# Fitting a minibinder to a DUF1573 domain

An exposed β-strand poses a double chemical problem: its backbone needs hydrogen-bond partners, while the side chains around it need surfaces that match their shape and polarity. Here the strand belongs to a DUF1573 domain-containing protein from Bacteroides, and the binder has 70 residues.

Target sequence: MQNTKTSDICFTDTLHNFGTIPLSQPIDSFDFKFTNCGQKKLVILGVEVSCRCTKVYYSHAPIEPDKESFIRVIYDARGHQPEYFNKSIKVISNAKKDIVTLKISGNLQ

Starting binder: QPIKYEKKLGGDSIELVEENGEYFGVVKAGKLSESENISAQFKSRLEYLKEKDKNLYKKVVKKYPEYLLN

This is the structural model for those sequences.
Amino acid sequence: MQNTKTSDICFTDTLHNFGTIPLSQPIDSFDFKFTNCGQKKLVILGVEVSCRCTKVYYSHAPIEPDKESFIRVIYDARGHQPEYFNKSIKVISNAKKDIVTLKISGNLQ
Amino acid sequence: QPIKYEKKLGGDSIELVEENGEYFGVVKAGKLSESENISAQFKSRLEYLKEKDKNLYKKVVKKYPEYLLN
Repeated sequence: MQNTKTSDICFTDTLHNFGTIPLSQPIDSFDFKFTNCGQKKLVILGVEVSCRCTKVYYSHAPIEPDKESFIRVIYDARGHQPEYFNKSIKVISNAKKDIVTLKISGNLQ
Repeated sequence: QPIKYEKKLGGDSIELVEENGEYFGVVKAGKLSESENISAQFKSRLEYLKEKDKNLYKKVVKKYPEYLLN
């Protein structure tokens, strides 16, 4: 059995700037779209978030080769002071690129 | 109708949410260290794979042992 056949994860974008988010409603979200650009089933094994202000959704089931899915990131800064923010989300999978860092940024005011 | 399953891990949460027939893992950070949080997620993912896709389970545990927590 060849150990070189793997799943892989190809994101359309890995950076997202929310722009200005109003303090009166400091909640926004973005879907980081990706495909399984490898040859084997892709499974998300975990996500590492840098802030309690982020909540992450990912597909529970394995993703077949050439199929699309997403990582949904919800920024929720209720109770925060005005700030410019830059937060990282590490996506861990069985892909050849086993850790991919996504980033969200914006200005809470 | 969303079906929610919640597993609490020292203030962190790992949920299984259903939307329109699809299931999503949902993760929030809490008081666990990054290592403890990731290990808990990995264990939950391995339990799922062992039941749903035994071949993929075997490949994951063989290739990525640092993600295991016994």

All structures and outcomes here are computed, and no affinity has been measured.

The binder's third strand pairs with the target backbone at V56, Y58 and H60. Its first helix lies across target residues I44 to E48, and its second reaches target V43, L45 and P62. The starting design is the first running best.

## Step 1: G to R at position 30

The predicted effect of G to R at position 30 is to weaken binding greatly. The binder's loop glycine grazes target R52, whereas arginine finds no steady partner, and binder V26 and K28 lose target K55. Charge repulsion or reduced loop flexibility could be responsible.

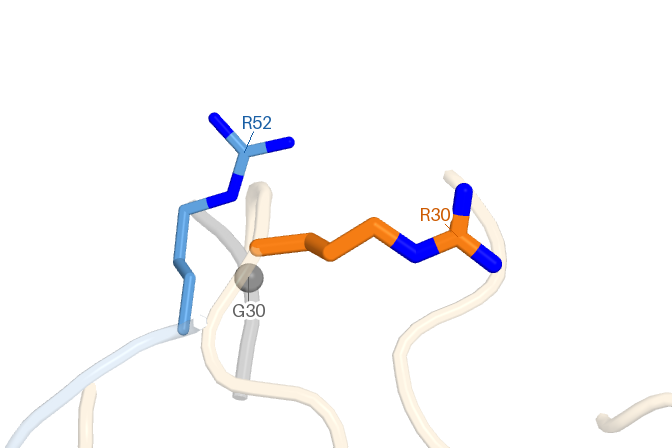
G to R at position 30 near target R52, with the old side chain gray, the new one orange and the target blue. Throughout, dashed lines are the polar contacts of just the one model drawn; the text goes by what most predictions agree on, which may be fewer bonds.

## Step 2: Y to I at position 48

Y to I at position 48 renders the binder far less potent in the prediction. The tyrosine, on the first helix, rests against target H60 and P62, and the variant has no reliable bound arrangement. A short, branched side chain probably cannot replace the ring's reach.

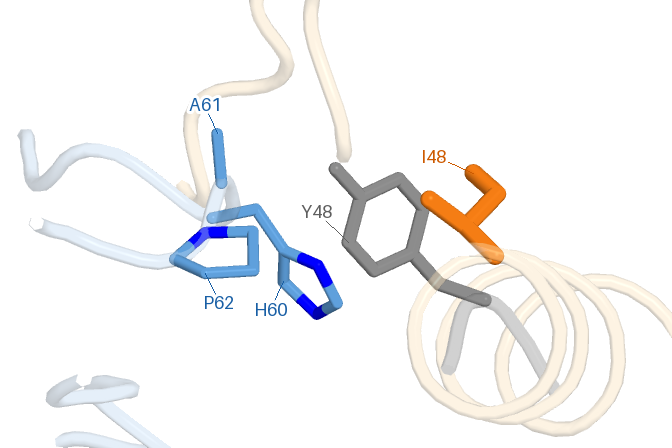
Y to I at position 48, with target H60, A61 and P62.

## Step 3: F to L at position 24

For F to L at position 24, the computed call is much worse. This phenylalanine on the pairing strand covers target Y58, S59 and F70; with leucine, the binder's placement becomes uncertain. Hydrophobicity alone appears insufficient without the broad, flat ring.

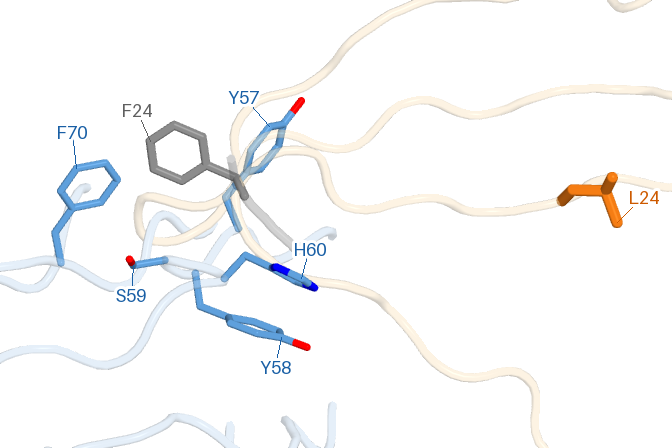
F to L at position 24, overlaid on the earlier pose beside target Y58, S59 and F70.

## Step 4: R to W at position 45

Relative to the running best, R to W at position 45 is expected to reduce binding sharply. From the first helix, arginine hydrogen-bonds to target I44 and H60 and lies against target L45 and Y58. Tryptophan yields no dependable complex, perhaps because its rigid rings do not fit where a flexible chain does.

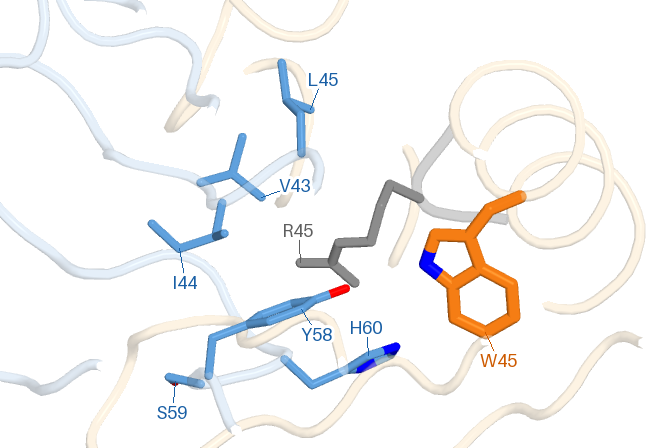
R to W at position 45, overlaid on the earlier pose beside target I44, L45, Y58 and H60.

## Step 5: A to N at position 29 and L to I at position 56

What A to N at position 29 and L to I at position 56 do to predicted binding is weaken it severely. Binder A29, in a loop, touches target R52, while binder L56, on the second helix, meets target V43 and P62. The variant cannot be placed with confidence, and either substitution could be at fault.

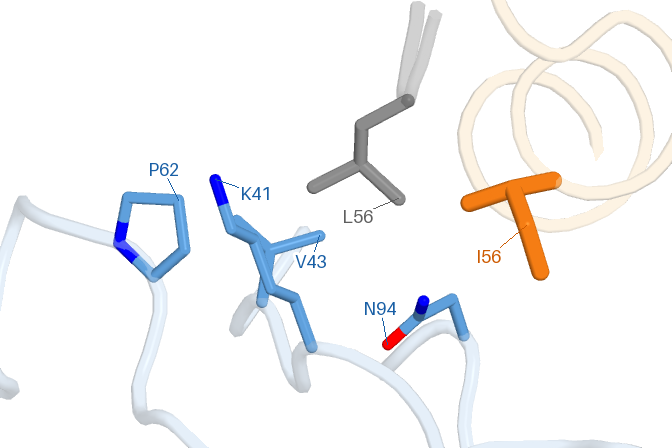
L to I at position 56, overlaid on the earlier pose beside target K41, V43 and P62.

## Step 6: G to D at position 30 and Q to F at position 41

G to D at position 30 with Q to F at position 41 leaves the modelled binder far less potent. Binder Q41, on the first helix, sits against target G46 and hydrogen-bonds to the backbone of target V47, a bond that a phenyl ring cannot make. No convincing pose emerges. Aspartate might complement target R52, but it also removes the loop glycine, so the cause remains open.

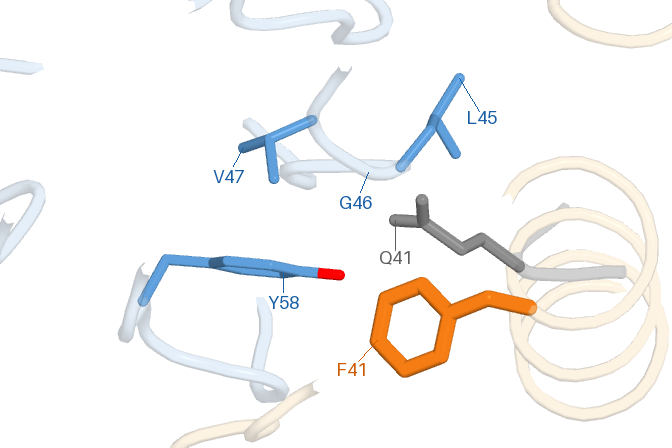
Q to F at position 41, with target G46, V47 and Y58.

## Step 7: V to Y at position 26

The predicted verdict on V to Y at position 26 is worse. The binder's valine nestles against target K55 and Y57, while tyrosine only brushes target K55 and V56. Binder V27 loses its backbone bond to target V56, binder K28 leaves target K55, and the salt bridge from binder E19 to target R72 disappears. Compact, strand-favoring valine seems to hold the pairing better.

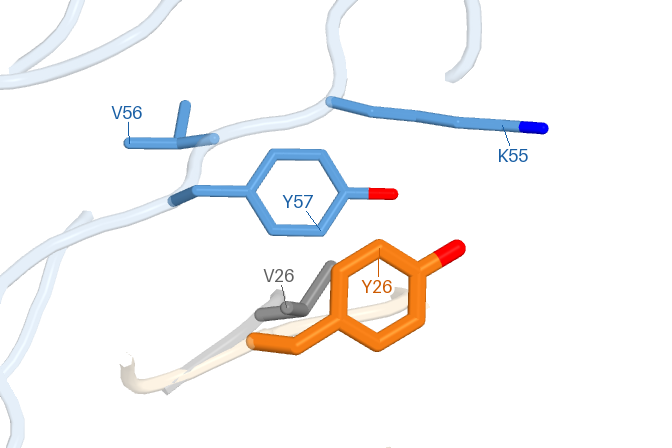
V to Y at position 26, with target K55, V56 and Y57.

## Step 8: G to F at position 25 and V to Q at position 26

Against the running best, G to F at position 25 with V to Q at position 26 greatly reduces computed binding. Binder G25 pairs with the backbone of target Y58, and binder V26 packs next door. The variant has no trustworthy pose. Crowding by the ring and loss of valine's packing are both plausible causes.

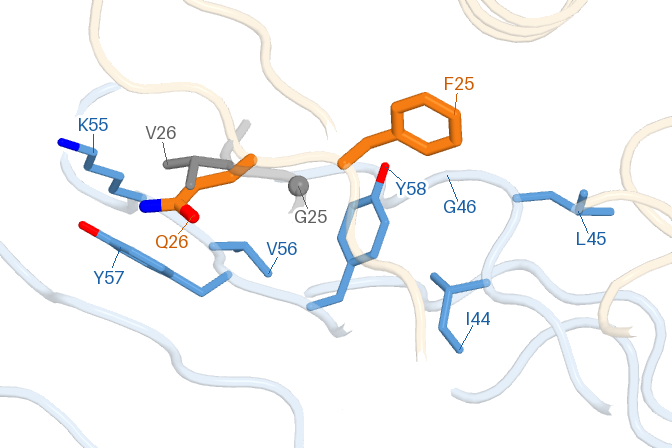
G to F at position 25 and V to Q at position 26, overlaid on the earlier pose beside target K55, Y57 and Y58.

## Step 9: R to L at position 45 and N to D at position 55

The predicted effect of R to L at position 45 and N to D at position 55 is to strengthen binding. Leucine gives up arginine's hydrogen bonds and settles against target V43, L45 and H60. Binder S44 now hydrogen-bonds to target H60, binder L49 shifts from target V43 to P62, and binder L56 gains target K41. Binder L16 loosens from target H60, and binder E19 loses target R72.

Leucine plausibly suits this largely nonpolar patch. Binder position 55, on the second helix, has no steady target contact in either form, but its contribution cannot be excluded. Both substitutions enter the running best.

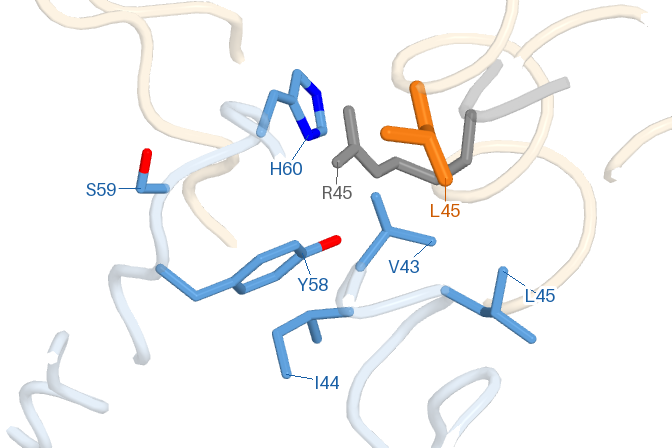
R to L at position 45, with target V43, L45 and H60.

## Step 10: Y to K at position 48 and L to K at position 49

Y to K at position 48 and L to K at position 49 render the binder much less potent, as modelled. The tyrosine now covers target H60 and A61, and the leucine covers target P62. With two lysines, no reliable complex forms in the prediction, possibly because charged groups are costly to bury on this loop.

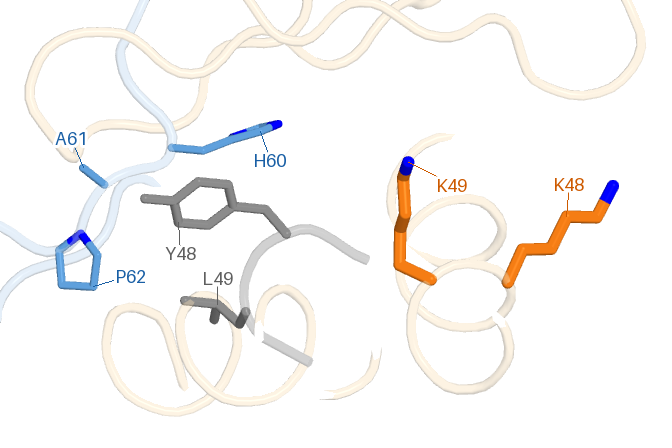
Y to K at position 48 and L to K at position 49, overlaid on the earlier pose beside target H60, A61 and P62.

## Step 11: G to D at position 11 and G to I at position 25

For G to D at position 11 with G to I at position 25, the computed call is far worse. The binder's placement is unresolved. Isoleucine may crowd the strand pairing at target Y58, although binder G11, which has no lasting target contact, could matter for the shape of its loop.

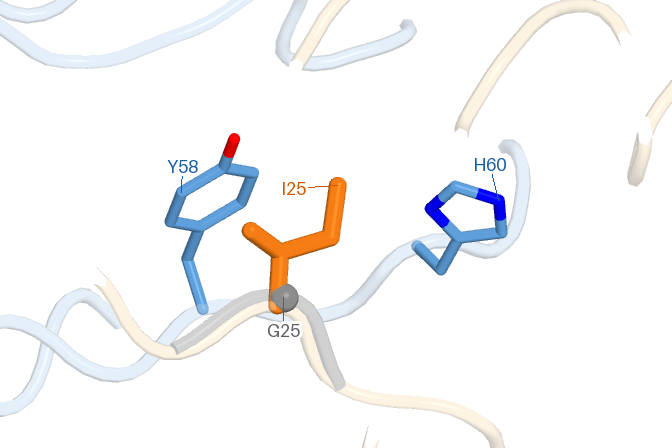
G to I at position 25, with target Y58 and H60.

## Step 12: G to A at position 25

Relative to the running best, G to A at position 25 improves predicted binding. Alanine keeps the backbone bond to target Y58 and adds packing against that residue, which binder Q41 now also contacts. A methyl group apparently fills a small space without disturbing the strands. This substitution is carried forward.

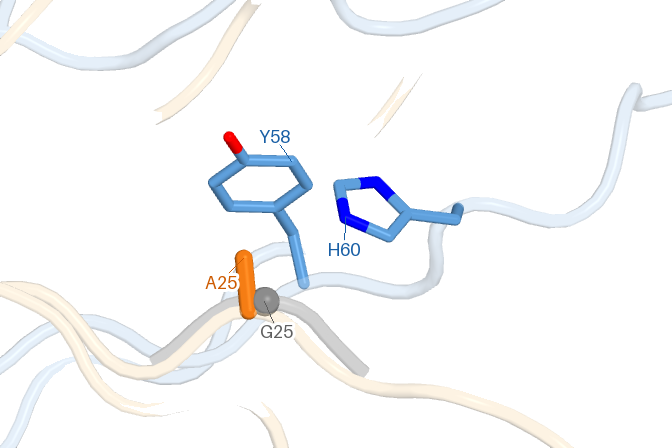
G to A at position 25, with target Y58 and H60.

## Step 13: F to S at position 24

What F to S at position 24 does to modelled binding is weaken it drastically. Serine is too small to replace the ring over target Y58 and S59, and no credible pose results. Together with the leucine variant, this suggests a need for a large aromatic surface.

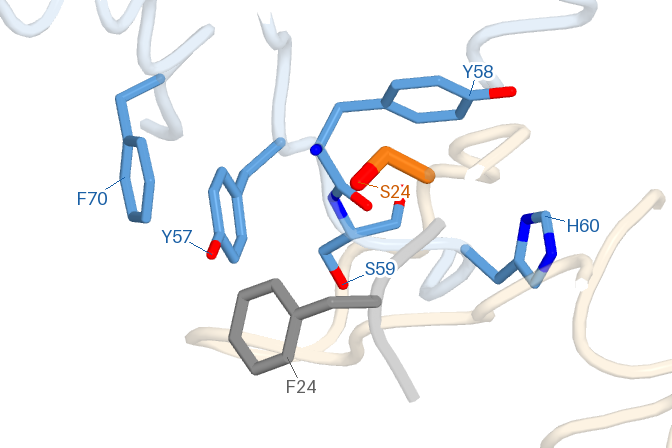
F to S at position 24, overlaid on the earlier pose beside target Y58 and S59.

## Step 14: L to K at position 16

L to K at position 16 is predicted to make the binder far less potent. This leucine on the second strand only skims target H60, and lysine has no persistent contact. Binder E22 also loses its hydrogen bond and packing with target S59. These changes hardly explain so large a drop; leucine may support the binder's own fold.

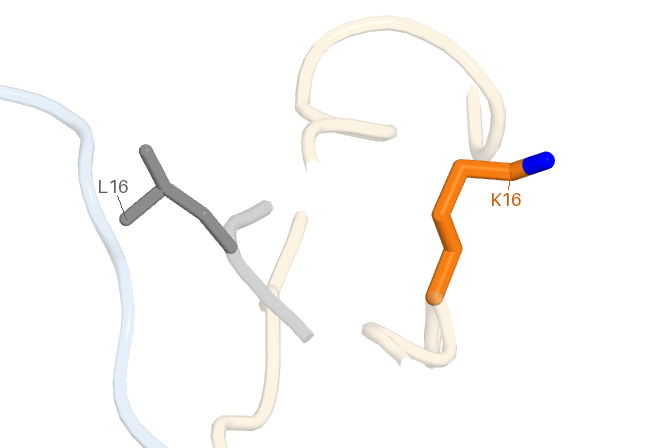
L to K at position 16, with the old binder overlaid on the new pose and no target residue near enough to draw.

## Step 15: A to I at position 25 and Q to F at position 41

The computed verdict on A to I at position 25 with Q to F at position 41 is much worse. Both original residues contact target Y58, and the glutamine hydrogen-bonds to it and to the backbone of target V47. The variant lacks a dependable pose. Added bulk and lost hydrogen bonds could each contribute.

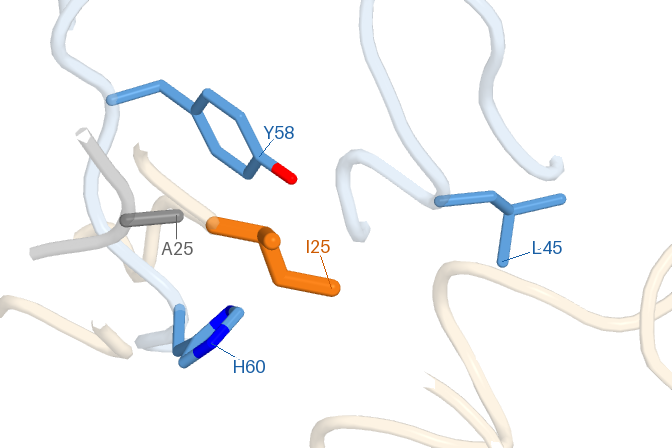
A to I at position 25, overlaid on the earlier pose beside target L45, Y58 and H60.

## Step 16: F to L at position 24 and A to R at position 25

Compared with the running best, F to L at position 24 with A to R at position 25 sharply reduces expected binding. Both original residues lie against target Y58, and the variant's position is uncertain. Leucine alone was damaging in step 3, so this says little about arginine itself.

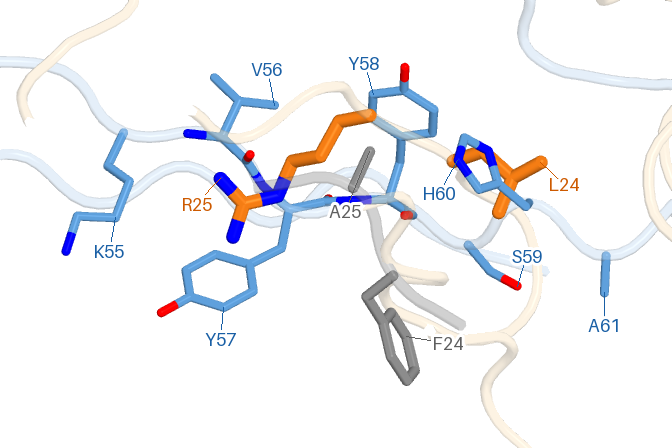
F to L at position 24 and A to R at position 25, overlaid on the earlier pose beside target Y58, S59 and H60.

## The resulting design

The best design combines G to A at position 25, R to L at position 45 and N to D at position 55. Its modelled interface is confident, and its predicted binding is far better than that of the start.

Final binder: QPIKYEKKLGGDSIELVEENGEYFAVVKAGKLSESENISAQFKSLLEYLKEKDKDLYKKVVKKYPEYLLN

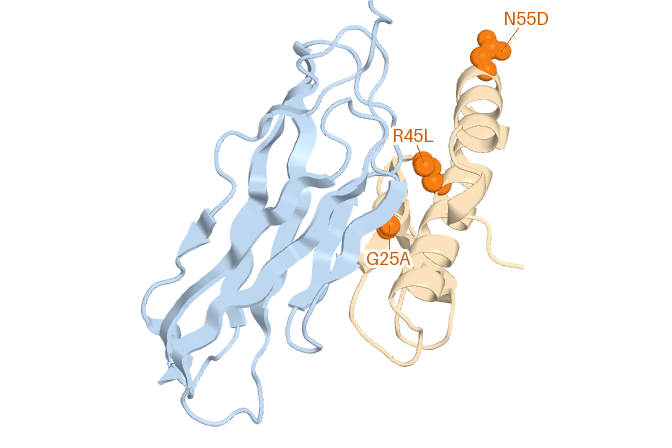
The final complex, with the target pale blue, the binder pale orange and side chains that differ from the start as orange spheres.

## What this target wants

The predictions favor a strand in which binder Y23, A25 and V27 pair with target H60, Y58 and V56. Along it, they favor aromatic F24 over target Y58 and S59, small A25 against target Y58, and compact V26 beside target K55 and Y57.

On the first helix, they favor binder L45 against target V43, L45 and H60, with the ring of binder Y48 over target H60 and A61. Binder I38, F42 and L49 supply further nonpolar packing and binder Q41 supplies hydrogen bonds, though none is tested alone.

The predictions disfavor shrinking the rings at binder positions 24 and 48, tyrosine at 26, tryptophan at 45, and positive charge in place of L16 or G30. Anything larger than alanine at 25, phenylalanine at 41 and paired lysines at 48 and 49 also look risky, though that evidence comes only from combined substitutions.